Editing an antibody against a Sulfuracidifex UPF0033 protein

The target is a small UPF0033 domain-containing protein from Sulfuracidifex, or possibly one domain of it. The binder is an antibody Fv, made of VH and VL chains.

Target: MEEMDLTSLECPGPFMKVATKLMTEKNLELRVMFKDARCRSMILDAAKLIKCEILEDKNENGIFVIAIKKNGSVEDGSQKDIKLGGC

Starting design: VH: QVQLQESGPGLVKPSETLSLTCTVSGGSSSNVLYSWGWIRQPPGKGLEWIGSIFLSRYEYYNPSLKSRVTISVDTSKNQFSLKMNSMTAADTAVYYCARDVLSRVRDSSGTVQQPIMYWGQGTLVTVSS VL: QSALTQPPSVSGAPGQRVAISCTGSSANIGAGSAVHWYQQLPRTAPKLLIYGNNNRPSGVPDRFSGSQSGTSASLVITGLQPEDEADYFCQSIDDDTYLHVFGTGTKVTVL

This is the structural model for those sequences.
């Protein structure tokens, strides 16, 4: 399980960092922590769009903790994003 | 193919609120990685990003404008909107709606980019004298 | 406005090469943020010309190319044609805040 402490960032930073990680790794177990509640739904929606498994989704004293498992070789929208000019 | 079209008044009185709508046609609008934005360009000058909204309704704004700008989305109508309060002559500009997509820089680990692939045609908003 | 710096204008004869610089800072281009380029023909909306420093969208001729080094980027037009007369803007994002930052714009004049 890889861990990312994003508690020093405000939105959209936590979302940007998580989305980038999910798009660049084929297999991943990621546990992220952040304080900005506005990013929780963005992160969960991105994970679900990519068909990642949500292992953990909790709030501990204002710190959000989300754990995500990405199963490689799954053909999802993010991994099959087409070149911008070639949509 | 995605197309964007701005609509709204071309003339706004000083101190009043600008309200613009962008209508999105073609393509899917349900991707969480899309960011829907507003950019403006004073006549003969450069481009200024106003703000953007993700489909999850997370909004982020140019700090210099944040106190008077609201962006919203209506997915049932394939529209997103800009409201800007307290308009002044300095706000006279062509206003563009746009869509970017959060994507990975090729050959780079961890680096993201948001190129603005789709632009509306622009609408001139004049703040009257 | 915290803009990326571009020359106000460049010019060239048809068939020649022109280059447009785009200078940012350690907060954007220097931090590794990608540079995008937009062409704005007279009385039209900007159009994406180059993205991710050096990638051409479909339909953009290969006489347009981009590069990045340090805190700067460059757009090069070879085989300059009359229809290339336009304004060109670079754009990147602040690596910390993800705010969009546009260049000041360059007018390309074809002879």
């Amino acid at each position: 399980m890889e861990e990312m402490d994003l508690t020093s960032l405000e939105c959209p930073g936590p979302f940007m960092k998580v989305a980038t990680k999910l798009m660049t790794e084929k297999n991943l177990e990621l546990r992220v922590m952040f304080k900005d509640a506005r990013c929780r739904s963005m992160i969960l929606d991105a994970a679900k769009l990519i068909k990642c498994e949500i292992l953990e989704d909790k709030n501990e004293n204002g710190i959000f903790v989300i754990a995500i498992k990405k199963n490689g070789s799954v053909e999802d929208g993010s991994q099959k994003d087409i070149k911008l000019g070639g949509c | 193919q995605v197309q964007l079209q701005e609509s709204g008044p071309g003339l706004v009185k000083p101190s009043e609120t600008l309200s613009l709508t962008c209508t999105v046609s073609g393509g899917s609008s349900s991707n969480v990685l899309y960011s829907w934005g507003w950019i403006r360009q004073p006549p003969g000058k450069g481009l200024e990003w106003i703000g953007s909204i993700f489909l999850s309704r997370y909004e982020y704004y140019n700090p210099s404008l944040k106190s008077r700008v609201t962006i919203s989305v209506d997915t049932s109508k394939n529209q997103f909107s800009l409201k800007m309060n307290s308009m002044t002559a300095a706000d006279t500009a062509v206003y563009y709606c746009a869509r970017d997509v959060l994507s990975r820089v090729r050959d780079s680990s961890g680096t993201v980019q948001q190129p603005i692939m789709y632009w509306g045609q622009g609408t001139l908003v004049t703040v009257s004298s | 406005q915290s803009a990326l710096t571009q020359p106000p204008s460049v010019s060239g004869a048809p068939g020649q090469r022109v280059a447009i610089s785009c200078t940012g800072s350690s907060a954007n281009i220097g931090a590794g943020s990608a540079v995008h380029w937009y062409q704005q023909l007279p009385r039209t909306a900007p159009k994406l010309l180059i993205y991710g420093n050096n990638n051409r969208p479909s339909g953009v001729p290969d006489r347009f190319s981009g590069s990045q080094s340090g805190t700067s980027a460059s757009l090069v037009i070879t085989g300059l044609q009359p229809e290339d007369e336009a304004d060109y803007f670079c754009q990147s994002i602040d690596d910390d805040t993800y705010l969009h930052v546009f260049g000041t714009g360059t007018k390309v004049t074809v002879l």

Numbering is sequential along each chain. Binder residues always carry VH or VL, and unprefixed residues belong to the target. The starting antibody covers a largely hydrophobic helical surface, including F15, M16, M23, M42, A46 and L49, along with loop residues C11, P12 and L84.

Every structure and binding outcome here is a computer prediction, not a measurement. Each design is made from, and compared with, the best one so far, called the template.

What happens with VH L102M and VH R104N? In CDR-H3, VH L102 packs against F15, M16 and M23, while VH R104 rests on T24.

Prediction: Binding stays about the same, and so does the template. In a shifted pose, the methionine trades F15 for A19, the asparagine only grazes the target, and VH V101 reaches I82. One flexible hydrophobic side chain probably substitutes adequately for another.

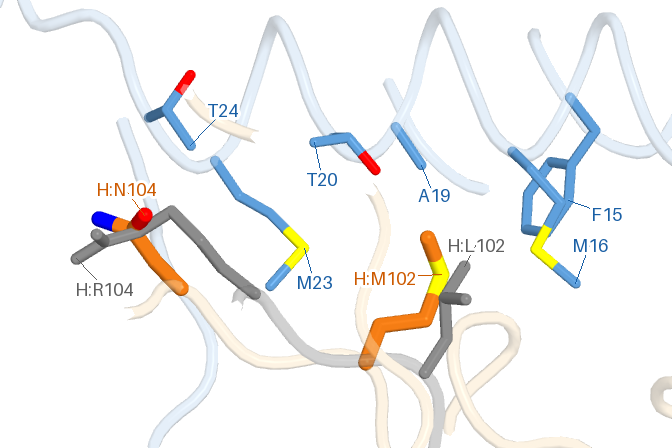
VH L102M and VH R104N near F15, M16, A19, M23 and T24, with old side chains gray, new ones orange and target residues blue. These views use one predicted model apiece and draw its polar contacts as dashes; some don't hold up in repeat predictions, and the text doesn't count them.

How about VH Y58R with VL Y51F? VH Y58, in CDR-H2, hydrogen-bonds to the C11 backbone and lies against C11, P12, R38 and M42. The framework residue VL Y51 brushes L84.

Prediction: The pair is predicted to weaken binding greatly and is dropped. No reliable pose emerges. Replacing a packed ring with a positive charge beside R38 is a plausible cause, although the edits are not separated.

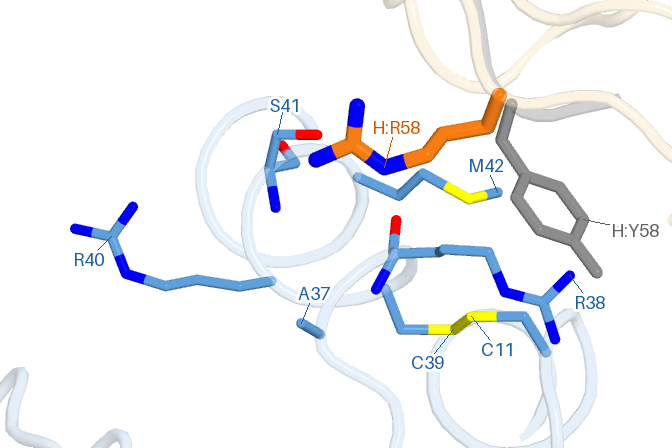
VH Y58R laid onto the template's pose, near C11, R38 and M42.

What do VH Y58F, VH L102F and VH Y118D do together? They remove the hydroxyl beside C11, enlarge the leucine on F15, M16 and M23, and put a charge at a CDR-H3 position with no stable contact.

Prediction: Binding is essentially unchanged, so the template stays. The pose shifts, and VH F58 keeps the tyrosine's packing without its hydrogen bond, suggesting that the ring matters more than the hydroxyl. VH F102 adds A19 to its partners, and VH D118 remains away from the target.

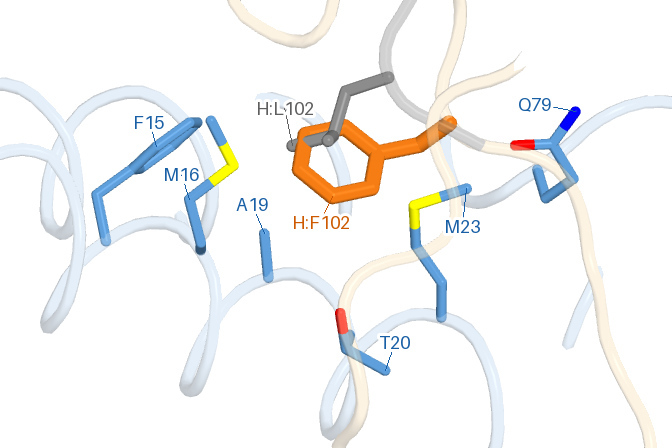
VH L102F near F15, M16, A19 and M23.

What if two threonines enter CDR-H3, through VH V101T and VH G110T? The valine lightly touches L84, and the glycine skims T20 and T24.

Prediction: These edits are predicted to strengthen binding, and both enter the template. VH T101 has no lasting contact and VH T110 only brushes K17, so the contacts do not explain the gain. Threonine is less flexible than glycine and might steady the loop.

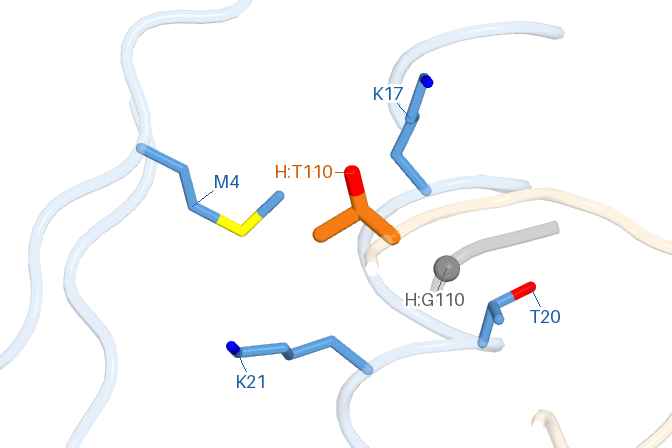
VH G110T near K17, T20 and K21.

How does the antibody respond to VH Y58H and VL Y98E? VH Y58 sits against C11, P12, R38 and M42, and VL Y98, in CDR-L3, covers G13 and M16.

Prediction: A large weakening of binding is expected, with no dependable pose, and neither edit is kept. Histidine is smaller and more polar than tyrosine, and glutamate brings charge to a nonpolar patch. Either could be responsible.

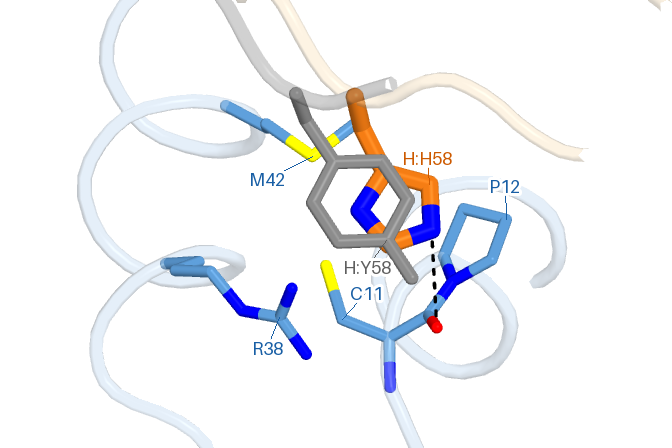
VH Y58H near C11, P12, R38 and M42.

And VH F54G, VH Y58N and VL Y98S? These replace the same two tyrosines, along with a CDR-H2 phenylalanine that packs on F15, M16 and M42.

Prediction: Again the edits are predicted to weaken binding severely, and the template stands. The complex has no trustworthy pose. Such small replacements probably cannot cover the hydrophobic surface that the rings did.

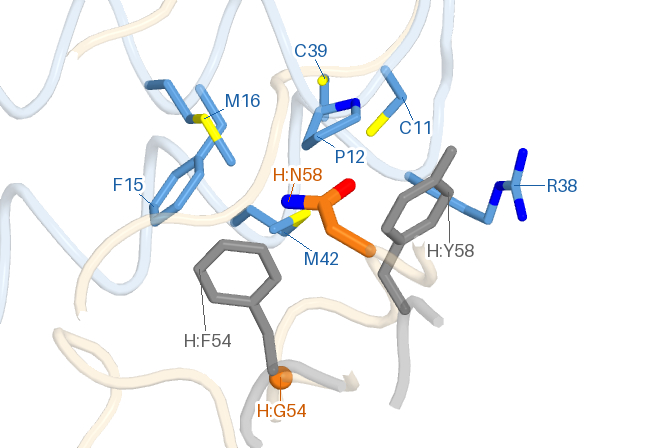
VH Y58N and VH F54G laid onto the template's pose, near C11, P12, F15, M16, R38 and M42.

What comes of pairing VH Y58F with VH S103T? The tyrosine still makes its hydrogen bond to C11, and the CDR-H3 serine now rests against I82.

Prediction: Stronger binding is predicted, and this becomes the template. VH F58 retains C11, P12, R38 and M42, while VH T103 just reaches M23. Nearby, VH L102 exchanges F15 for A19 and M23, and VH S109 gains a hydrogen bond to K21. Since VH Y58F brought no net gain with its earlier partners, the rearranged CDR-H3 contacts may contribute.

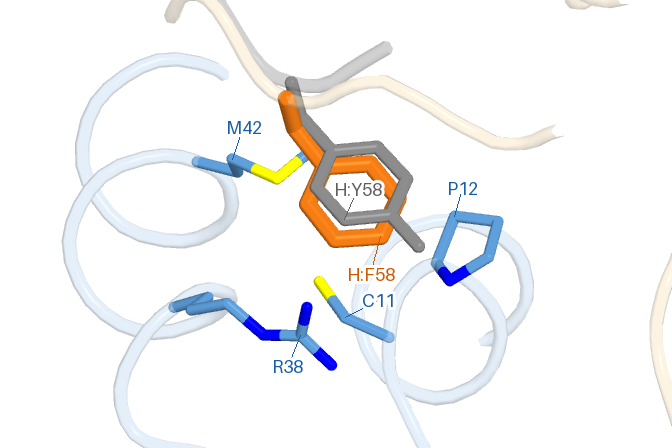
VH Y58F near C11, P12, R38 and M42.

What do VH N31W and VH L33F do in CDR-H1? The asparagine grazes L49, and the leucine lies against F15, M23 and L49.

Prediction: They are predicted to weaken binding sharply and are discarded. The pose moves, leaving VH W31 without a stable partner. VH F33 meets M23, A46, I50, L84 and G85 but loses F15 and L49, and VH S109 comes off K21. The combined bulk may not fit the original arrangement.

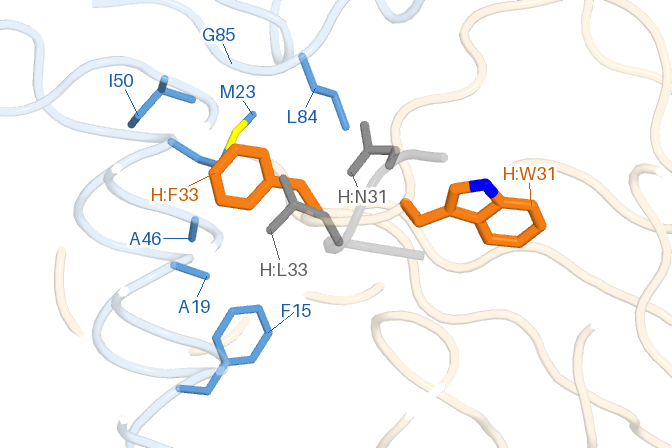
VH L33F and VH N31W near F15, M23, A46, I50, L84 and G85.

What follows from VH S56G, VH F58Y and VH T103G? The CDR-H2 serine brushes M42, the phenylalanine packs on C11, P12, R38 and M42, and the threonine skims M23.

Prediction: Binding is predicted to weaken, so the template is retained. In an altered pose, VH Y58 leaves C11 and P12 for S41, M42 and D45, hydrogen-bonding to D45. VH G56 loses touch, and VH G103 still skims M23. VL D95 gains a salt bridge to K17, but VH L33 loses F15 and VH L102 loses A19. The glycines may loosen their loops.

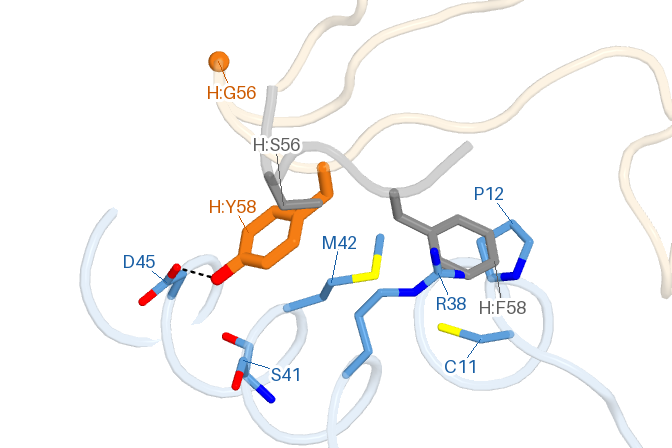
VH F58Y and VH S56G near C11, P12, R38, S41, M42 and D45.

What if VH F58Y comes with VH S109N instead? VH F58 has the same partners, and VH S109, in CDR-H3, hydrogen-bonds to K21 and E25 while packing against both and T24.

Prediction: This pair is also predicted to weaken binding and is set aside. The pose shifts, VH Y58 regains its hydrogen bond to C11, and VL D95 pairs with K17, but VH N109 makes no steady contact. Losing the serine's interactions may be the cost, though the restored hydroxyl cannot be ruled out.

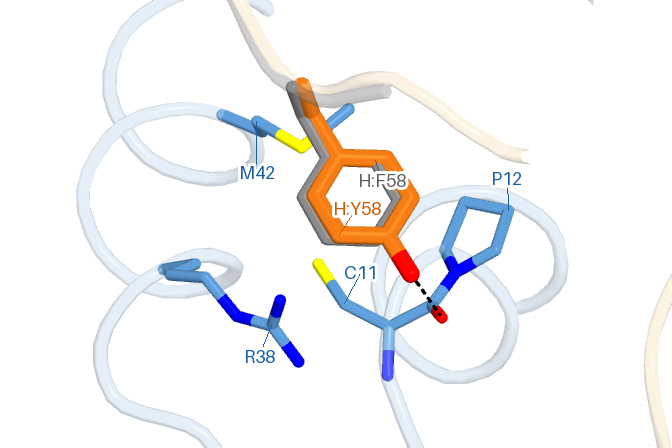
VH F58Y near C11, P12, R38 and M42.

How do VH F54Y, VH S108P and VH M117D fare? VH F54 covers F15, M16 and M42. In CDR-H3, the serine grazes T24 and the methionine packs on L84.

Prediction: Together they are predicted to strengthen binding, and all three join the template. VH Y54 keeps F15 and M42 and trades M16 for P12. VH D117 lies against I82, while VH P108 has no steady contact. VH V32 gains F15, M42 and A46, although VH L33 loses F15, VH F58 loses M42 and VH L102 loses A19. Redistributed packing or a proline-stiffened loop could be behind the gain, but no single edit can be credited.

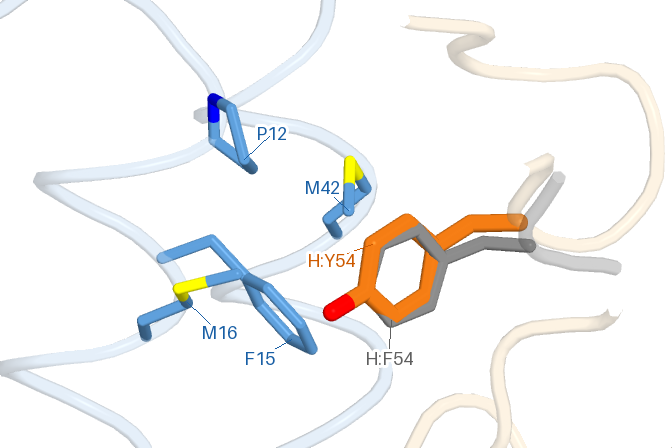
VH F54Y near P12, F15, M16 and M42.

What about VH L33F with VH Q114S? The leucine now contacts M23 and L49, and the CDR-H3 glutamine only brushes M16.

Prediction: Binding changes little, and the template stays. VH F33 adds A19, A46, I50 and S78, while VH S114 loses contact. VH F58 recovers M42, but VH V32 leaves it, and both the VH R106 salt bridge to D81 and the VL Y51 hydrogen bond to I82 disappear. Gains and losses may cancel.

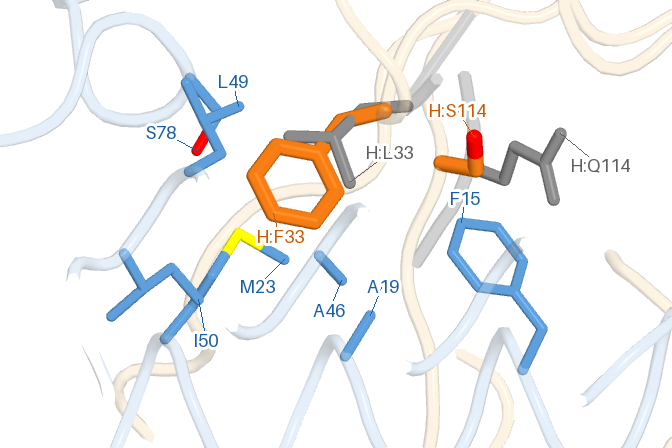
VH L33F and VH Q114S near A19, M23, A46, L49, I50 and S78.

What happens when VH L33F is paired with VH Y34Q? The leucine sits on M23 and L49, and the neighboring tyrosine has no stable target contact.

Prediction: The result is about level with the template, which is kept. VH F33 again adds A19, A46 and I50, and VH Q34 stays off the target. VH N31 gains L49 and VH L102 gains M23, but VH R57 loses its salt bridge to D45, perhaps offsetting the extra packing.

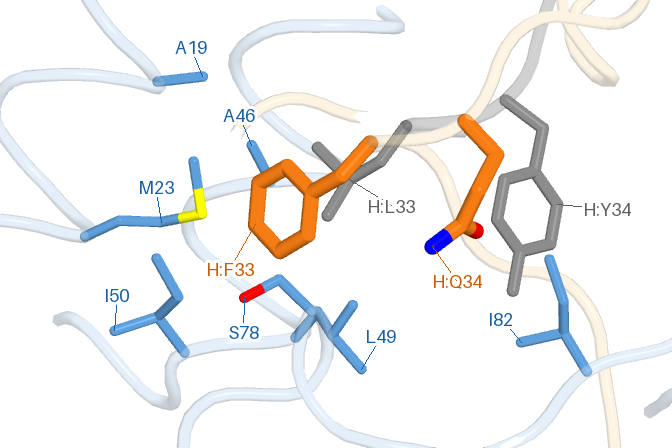
VH L33F and VH Y34Q near A19, M23, A46, L49 and I50.

What is the effect of VH N31Y, VH Y60D and VH V112I? VH N31 skims L49, VH Y60 in CDR-H2 packs on P12, and VH V112 in CDR-H3 rests on M16.

Prediction: Much weaker binding is predicted, and none of the edits is kept. The antibody repositions, with VH Y31 lacking a steady contact, VH D60 barely reaching P12, and VH I112 just brushing M16 and T20. Packing on M42, I82 and M23 is lost elsewhere, while other residues pick up L49, L84 and G85. Aspartate likely covers proline poorly, and this design shares a bulky ring at VH 31 with an earlier large loss.

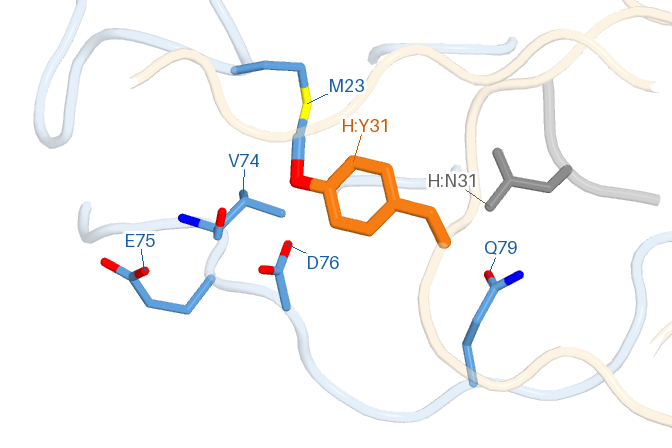
VH N31Y near M23, V74, E75, D76 and Q79, with the template laid onto the new pose.

How does VH L33F behave alongside VH D107G? The leucine touches M23 and L49, while the CDR-H3 aspartate has no lasting target contact.

Prediction: The edits are predicted to weaken binding, leaving the template in place. In a shifted pose, VH F33 adds F15, A19, A46 and I50, and VH G107 remains out of contact. However, VH V32 loses F15 and M42, and VH V105 loses its backbone hydrogen bond to T24. Because VH L33F appears in two neutral designs, added loop flexibility from the glycine is a reasonable suspect.

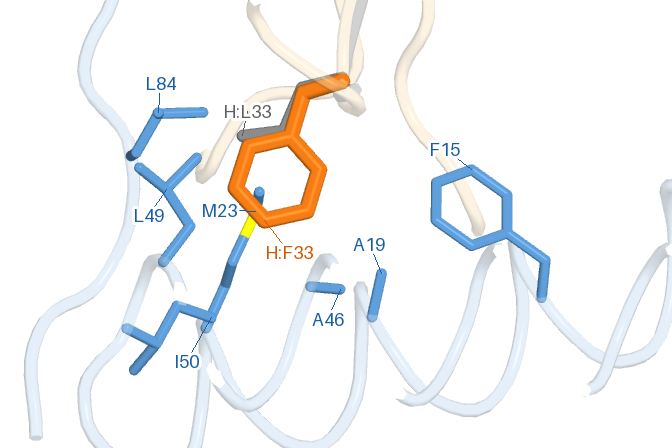
VH L33F near F15, A19, M23, A46, L49 and I50.

The best design overall carries VH F54Y, VH Y58F, VH V101T, VH S103T, VH S108P, VH G110T and VH M117D, with VL unchanged. It is predicted to bind far more strongly than the starting antibody, though its modelled interface is only moderately certain.

Final design: VH: QVQLQESGPGLVKPSETLSLTCTVSGGSSSNVLYSWGWIRQPPGKGLEWIGSIYLSRFEYYNPSLKSRVTISVDTSKNQFSLKMNSMTAADTAVYYCARDTLTRVRDPSTTVQQPIDYWGQGTLVTVSS VL: QSALTQPPSVSGAPGQRVAISCTGSSANIGAGSAVHWYQQLPRTAPKLLIYGNNNRPSGVPDRFSGSQSGTSASLVITGLQPEDEADYFCQSIDDDTYLHVFGTGTKVTVL

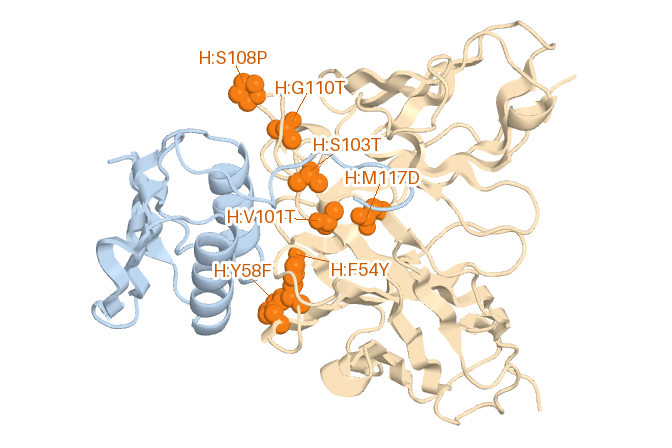
The final complex, with the target pale blue, the binder pale orange and side chains that differ from the start as orange spheres.

The predictions favor aromatic coverage of the surface around P12, F15 and M16: tyrosine at VH 54, VH 60 and VL 98, and phenylalanine at VH 58, where the hydrogen bond to C11 appears dispensable. Aliphatic side chains at VH 32, VH 33, VH 102 and VH 112 fill in around F15, M16, M23, M42 and L49. Larger hydrophobic residues can be tolerated at VH 33 and VH 102, but bring no predicted gain.

Around that core, the best model pairs VH R57 with D45, VH R104 and VH R106 with D81, and VL D95 with K17, while CDR-H3 and the VL framework gather around I82. Threonines and a proline in CDR-H3 accompany the improvements, possibly by steadying the loop.

With the caution that every edit was tested in combination, the predictions argue against small, charged or strongly polar replacements for the central rings, bulky aromatics at VH 31, and new glycines in CDR-H2 or CDR-H3.